The target was an acyl carrier protein, a small helical protein of the kind that holds acyl chains during their biosynthesis. The site lay mostly on its helices and an adjoining loop, a surface that mixed hydrophobic side chains with charged ones, most of them acidic.

Target sequence: MSTTDTTTTPGTTDTKGSTRMTLDDVKKVLVHAVAAEAGVAPAELATDRPFTDYGLDSMAALSVGMEIEDVCGLADPPVDLLWDHPTVDTLAEALWKLMNAEPVAATAAADGLR

Starting binder, a nanobody of 121 residues: QWQLVESGGGLVQAGGSLRLSCTASGFPVRFFAMGWYRQTAGNEREWVALIFKDGDPLYADSVKGRFTISRDNAKNTVYLQMNSLKPEDTAVYYCTALRISSRTFRRYRYWGQGTPVTVSS

Computed backbone of the complex, before any changes:
């Protein structure tokens, strides 16, 4: 076991097939994505204001979703989450929870340093 | 025609350091988020670090505190300083550039060809 699998034995640690962003990391990605759509600098974006206050619509939501998929690795984020969680703060938490609920990395890796 | 070219990879002992460079041609990096991913044989590419257009960085937990991403838009180049290297950092490192156009909903995602890094114990 250990000689063939090294300390990287499958099923013992969360391995390289998984990237785990913290809630703050997800917020930062969202701030940059939403600010780009709103035409403002990231520092000017209020994380507790509804996206509609910045004139964002369903097409902007698709663009934000594409960036989340590309940067955060969350496949097909549900677009309806923006309606249920219409601020960066609430959406980031919802996305972060989805990322931690996804079963794929758990079956591939077994664990990670927690 | 666009290109991302990584350099600076090689063989290093555990505890050592390497600095990776990624130079773009055919497009200005200042309009892109830039990043580094790495890949070992038989696995999907793993995110390592990202740097936004304004220079704000983001790191995977596995490299936080050891790796530093930076950009030099005047040289059209992004860097990854890798310190305190471990054998588990052994991988092919890929530079990437990402931009999403809201007008066309197009992804502009470019990848380099990779630079191998081997960390011996």
């Amino acid at each position: 076991m250990s000689t063939t699998d090294t300390t990287t034995t499958p099923g013992t640690t969360d391995t390289k097939g998984s990237t785990r962003m913290t809630l703050d990391d997800v917020k930062k990605v969202l701030v940059h994505a939403v600010a780009a759509e709103a035409g403002v600098a990231p520092a000017e974006l209020a994380t507790d204001r509804p996206f509609t206050d910045y004139g964002l619509d369903s097409m902007a939501a698709l663009s934000v979703g594409m960036e989340i998929e590309d940067v955060c690795g969350l496949a097909d984020p549900p677009v309806d989450l923006l309606w249920d969680h219409p601020t960066v703060d609430t959406l980031a938490e919802a996305l972060w929870k989805l990322m931690n609920a996804e079963p794929v990395a758990a079956t591939a890796a077994a664990d990670g340093l927690r | 025609q666009w290109q991302l070219v990584e350099s600076g990879g090689g063989l290093v002992q555990a505890g050592g350091s390497l600095r990776l460079s990624c130079t773009a041609s055919g497009f200005p990096v200042r309009f892109f988020a830039m990043g580094w991913y790495r890949q070992t044989a038989g696995n999907e590419r793993e995110w390592v670090a990202l740097i936004f257009k304004d220079g704000d960085p983001l790191y995977a937990d596995s490299v936080k505190g050891r790796f530093t991403i930076s950009r030099d838009n005047a040289k059209n180049t992004v860097y990854l300083q890798m310190n305190s290297l471990k054998p588990e950092d052994t991988a092919v490192y890929y530079c990437t550039a990402l931009r999403i156009s809201s007008r066309t909903f197009r992804r502009y995602r470019y990848w380099g060809q990779g630079t191998p890094v081997t960390v011996s114990s």

Residues were numbered sequentially along each chain, without an antibody scheme. All structures and binding effects came from computed models of the interface, and none was measured.

At the start, the binder's CDR2 loop lay against target Asp25, Lys28, Val29 and His32, while CDR3 covered the stretch from target Met59 to Asp70. Each mutant was built on, and compared with, the best design so far, called the reference.

The mutation p.Asp54Tyr in CDR2 was worth a look, because it greatly impaired predicted binding. Binder Asp54 had only grazed target His32 and Pro42, yet with tyrosine there the complex could not be modelled reliably. The ring may have been too bulky, or the carboxylate more useful than its light contacts suggested.

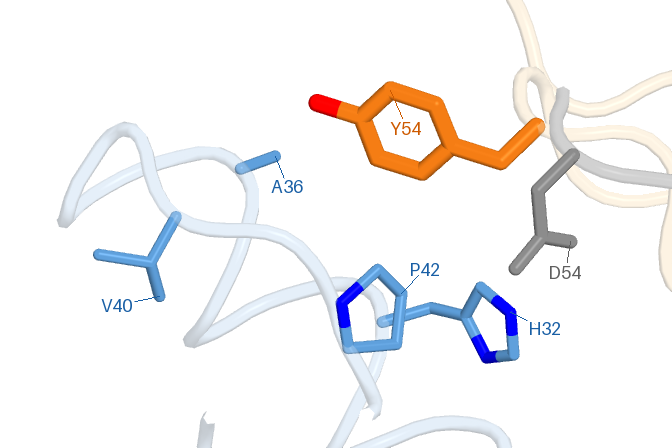
Binder p.Asp54Tyr, with the old side chain in gray, the new one in orange, and target His32, Ala36, Val40 and Pro42 in blue. Dashes in these pictures mark polar contacts in a single prediction; a bond that most other predictions lack is treated as absent in the text.

Once p.Arg109Thr was introduced in CDR3, the binder was predicted to be neither tighter nor weaker. Arginine had hydrogen-bonded to the backbone of target Asp70, and threonine also bonded to that residue, perhaps an adequate substitute. The binder moved, its framework Tyr37 lost a bond to the same backbone, and the mutation was not kept.

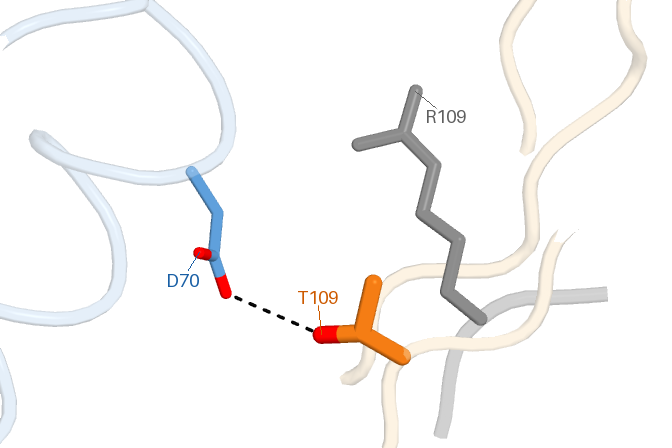
Binder p.Arg109Thr beside target Asp70.

The p.Leu50Ile mutant probably bound about as strongly as the reference, by prediction. This CDR2 leucine had brushed target Val71, and isoleucine brushed both Val71 and Met21. Swapping similar hydrophobic side chains at so light a contact apparently mattered little, and leucine stayed.

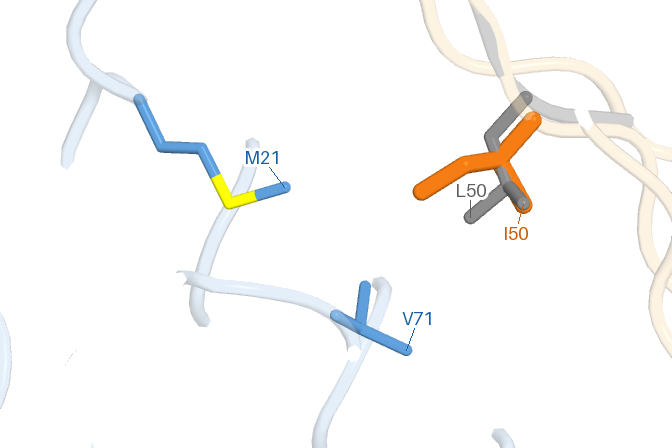
Binder p.Leu50Ile with target Met21 and Val71.

With p.Phe105Leu in place in CDR3, the binder outperformed the reference in predicted binding. Phenylalanine had rested on target Met59, Leu62 and Met66. Leucine kept all three and added target Ser63 as the binder repositioned, so the smaller, branched side chain may have fitted this hydrophobic patch more closely. This mutant became the reference.

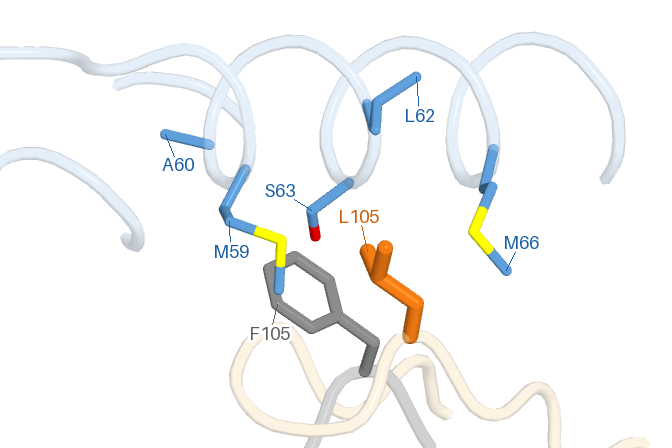
Binder p.Phe105Leu with target Met59, Leu62, Ser63 and Met66.

For p.Val29Ile in the binder's CDR1, predicted affinity was essentially retained. The binding position changed, but neither side chain touched the target consistently, so the extra carbon presumably had little to offer. The reference was unchanged.

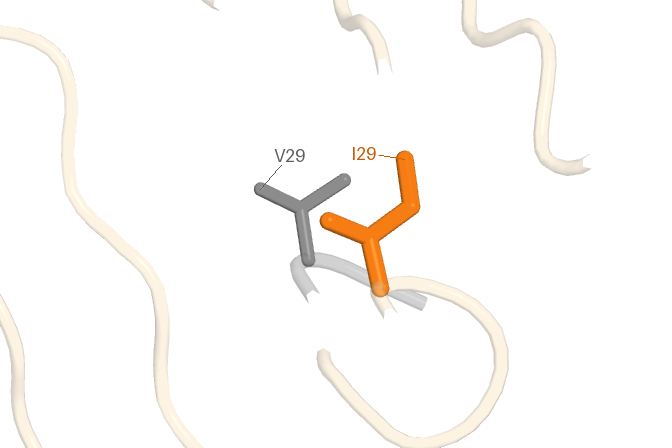
Binder p.Val29Ile, with no target residue near enough to draw.

The CDR2 mutation p.Asp56Gln deserved a look, because it severely impaired modelled binding. Aspartate had lain against target Lys28 and His32 and formed a salt bridge with the lysine, whereas neutral glutamine touched only His32. The binder shifted and also lost the hydrogen bond from its Pro57 backbone to target Lys28. A new salt bridge from binder Arg107 to target Glu69 apparently could not compensate for releasing the lysine, and aspartate stayed.

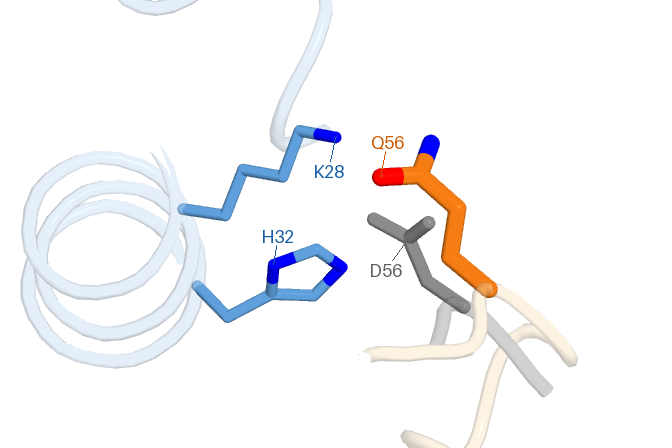
Binder p.Asp56Gln with target Lys28 and His32.

Once p.Phe52Met was introduced in CDR2, the nanobody became a far weaker binder in the prediction. The ring had sat against target Lys28, Val29 and His32, while the mutant had no dependable placement and was dropped. Methionine, though hydrophobic, may have lacked the broad, rigid face needed to cover those residues.

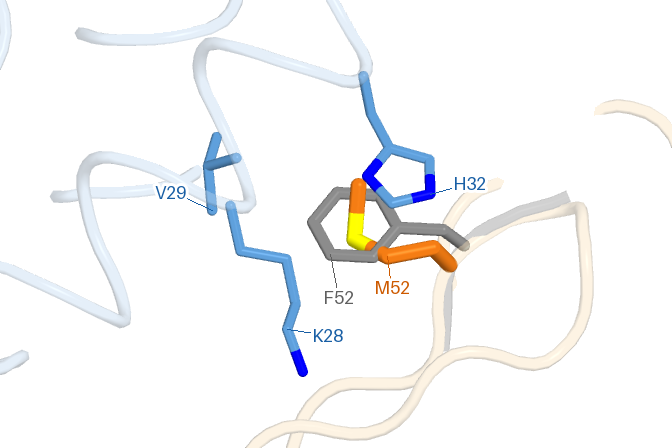
Binder p.Phe52Met with target Lys28, Val29 and His32.

The p.Ser101Asp mutant was predicted to bind more strongly, and it became the reference. Neither residue at this CDR3 position made a lasting target contact, so no direct interaction explained the gain. The binder did settle differently, with its Arg107 gaining a salt bridge to target Glu69, which suggested an indirect effect through the loop.

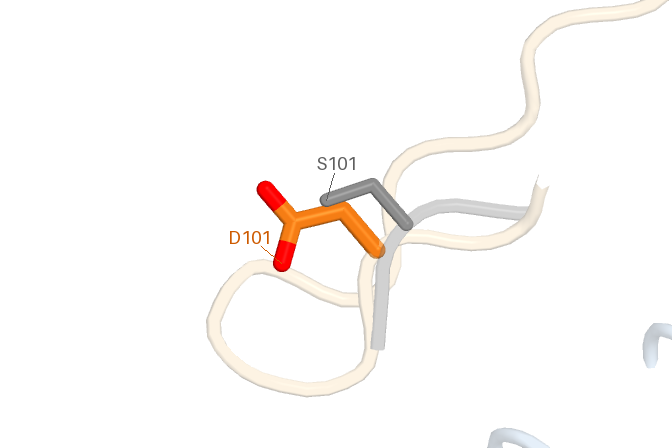
Binder p.Ser101Asp, with no target residue close enough to show.

With p.Asp54Tyr placed in this newer reference, the binder underperformed it by a wide predicted margin. Here binder Asp54 had been hydrogen-bonded to target His32. Tyrosine found no stable partner, and the displaced binder lost the salt bridge from its Asp56 to target Lys28. The damage thus seemed to spread along CDR2, and the mutation was again rejected.

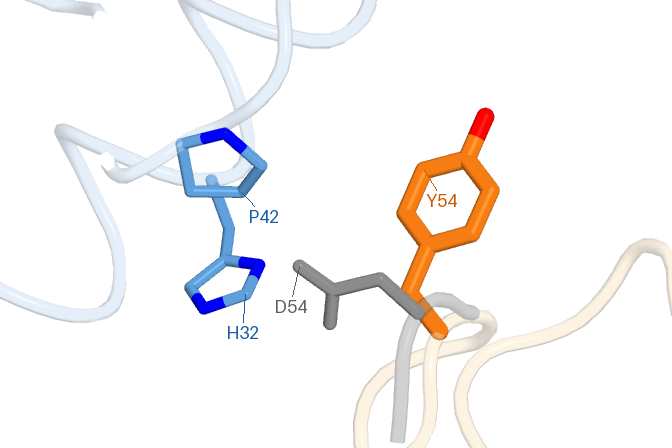
Binder p.Asp54Tyr with target His32 and Pro42.

For p.Leu105Tyr in CDR3, predicted affinity diminished against the reference. Tyrosine kept leucine's contacts with target Met59 and Ser63 but lost those with hydrophobic Leu62 and Met66. Leucine was retained, having now beaten two aromatic residues, which suggested that the patch preferred a compact aliphatic side chain.

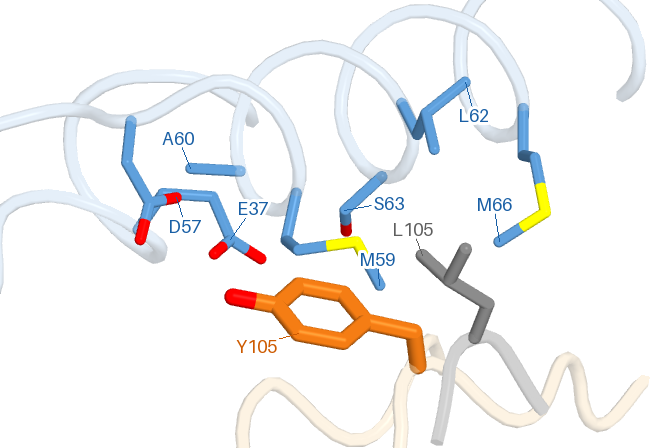
Binder p.Leu105Tyr with target residues including Met59, Leu62, Ser63 and Met66.

The mutation p.Phe52Ile merited a look, because it sharply impaired computed binding. The ring's contacts with target Lys28, Val29 and His32 gave way to a complex too uncertain to interpret. Isoleucine, shorter and branched near the backbone, probably could not span the same surface, and it was not adopted.

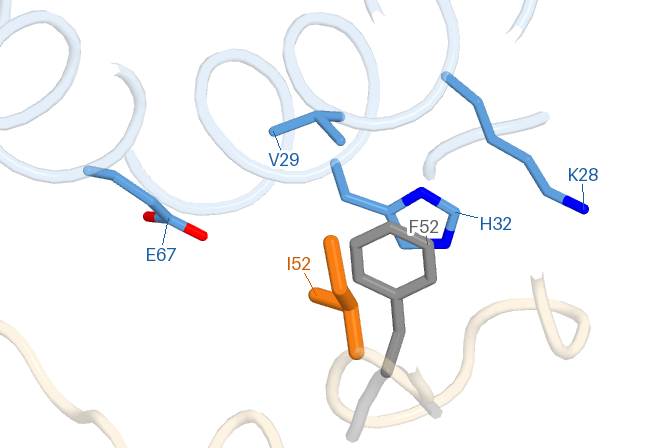
Binder p.Phe52Ile laid onto the reference's pose, with target Lys28, Val29, His32 and Glu67.

Once p.Leu98Lys was introduced in CDR3, the binder was expected to be weaker. Lysine kept leucine's contact with target Asp70 and added a salt bridge to target Glu67, while binder Leu50 came to rest on target Val71. However, the shifted binder lost its Ile100 contact with target Ser63 and its Arg109 hydrogen bond to the Asp70 backbone. Those losses, perhaps with the cost of stripping water from a charge, seemed to outweigh the new bridge. Leucine stayed.

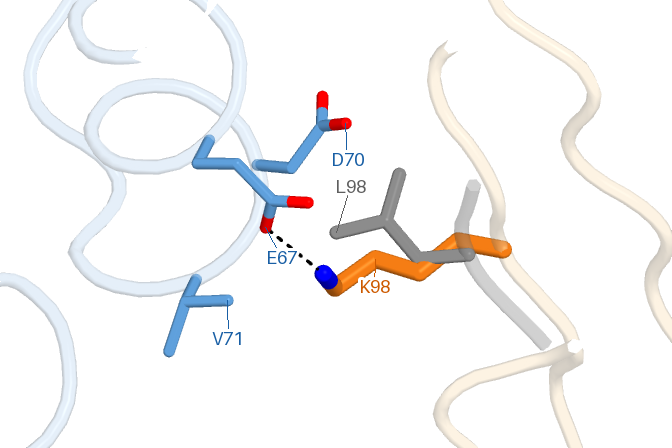
Binder p.Leu98Lys with target Glu67, Asp70 and Val71.

The p.Phe52Thr mutant probably bound far less strongly, according to the model, and was discarded. No trustworthy arrangement of the complex emerged. Small, polar threonine presumably supplied little of the surface that phenylalanine had offered to target Lys28, Val29 and His32.

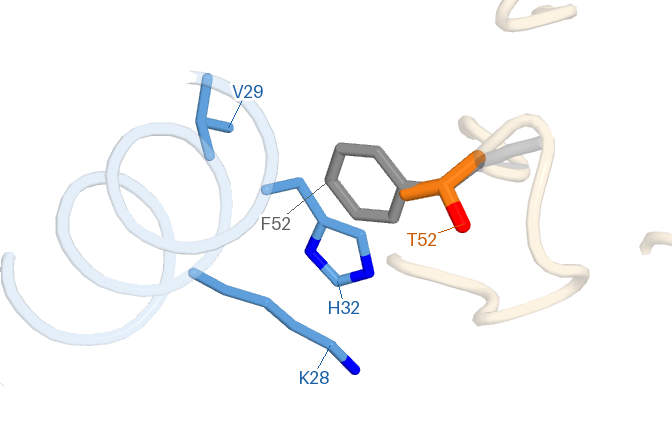
Binder p.Phe52Thr overlaid on the reference's pose, with target Lys28, Val29 and His32.

With p.Leu58Tyr in place in CDR2, the binder fell far below the reference in predicted binding. Leucine had nestled against target Asp25 and Lys28, and the mutant could not be positioned with confidence. The larger ring may have crowded this helix, although no reliable contacts were available to confirm that. The reference stood.

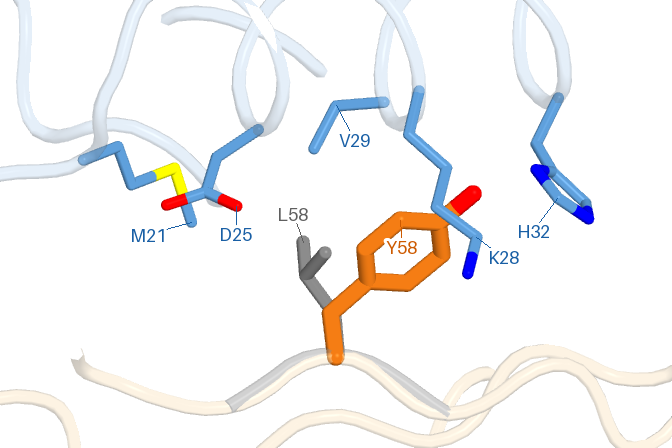
Binder p.Leu58Tyr superimposed on the reference's pose, with target Met21, Asp25, Lys28, Val29 and His32.

For p.Asp54Leu, computed affinity was lower than the reference's, and the mutation was set aside. Leucine traded the hydrogen bond to target His32 for packing against target Pro42. As the binder moved, its Glu46, Asp56 and Arg107 lost their packing against target Thr19, Lys28 and Met66, respectively. Together with the tyrosine mutants, this suggested that the small, polar aspartate helped to seat the binder.

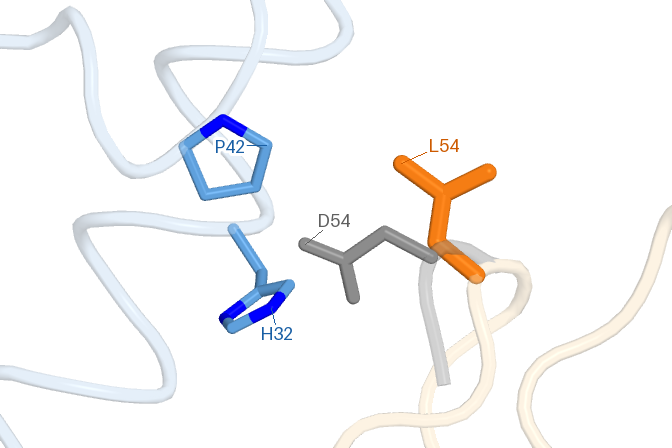
Binder p.Asp54Leu with target His32 and Pro42.

The CDR1 mutation p.Ala33Leu was worth a look, because it improved predicted binding. Alanine had made no persistent contact, whereas leucine just reached target Glu67 and Val71. The binder adjusted, and its Arg109 exchanged a hydrogen bond to the backbone of target Asp70 for a salt bridge with that residue. Binder Arg107 meanwhile let go of target Met66 and Glu69. Leucine may have filled spare room, but these mixed changes left the cause unclear. The mutant became the reference.

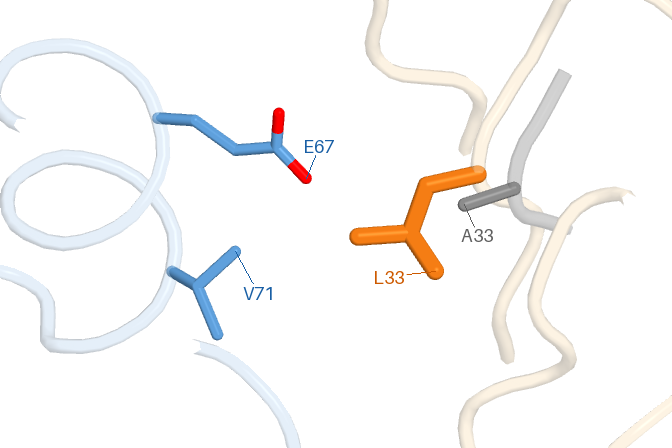
Binder p.Ala33Leu with target Glu67 and Val71.

The best design overall carried p.Ala33Leu + p.Ser101Asp + p.Phe105Leu and was predicted, with a confidently modelled interface, to bind far better than the start.

Final sequence: QWQLVESGGGLVQAGGSLRLSCTASGFPVRFFLMGWYRQTAGNEREWVALIFKDGDPLYADSVKGRFTISRDNAKNTVYLQMNSLKPEDTAVYYCTALRIDSRTLRRYRYWGQGTPVTVSS

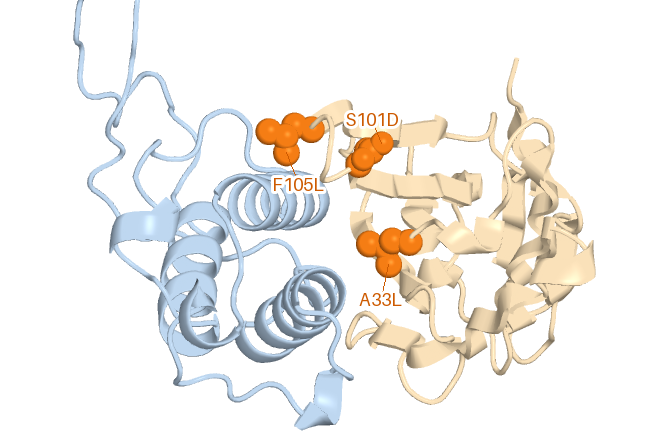
The final complex, with the target in pale blue, the binder in pale orange, and the side chains that differed from the start as orange spheres.

The predictions favored a binder that held two parts of this target. In CDR2, they favored aromatic Phe52 over target Lys28, Val29 and His32, acidic Asp56 paired with target Lys28, small polar Asp54 near target His32, and Leu58 against target Asp25. In CDR3, they favored compact Leu105 on the patch of target Met59, Leu62 and Met66, and uncharged Leu98 beside target Asp70. Binder Ile100 added packing nearby, and Arg107 and Arg109 formed salt bridges with target Asp70, although threonine had served about as well at 109 in the starting design. Framework Glu46 and Trp47 met target Thr19 and Met21, and binder Leu33 and Asp101 were favored despite little or no direct contact.

The predictions argued against replacing the ring at binder position 52 with a nonaromatic residue, removing the carboxylate at 54 or 56, putting tyrosine at 58 or an aromatic residue at 105, and accepting a salt bridge at 98 at the expense of neighboring contacts.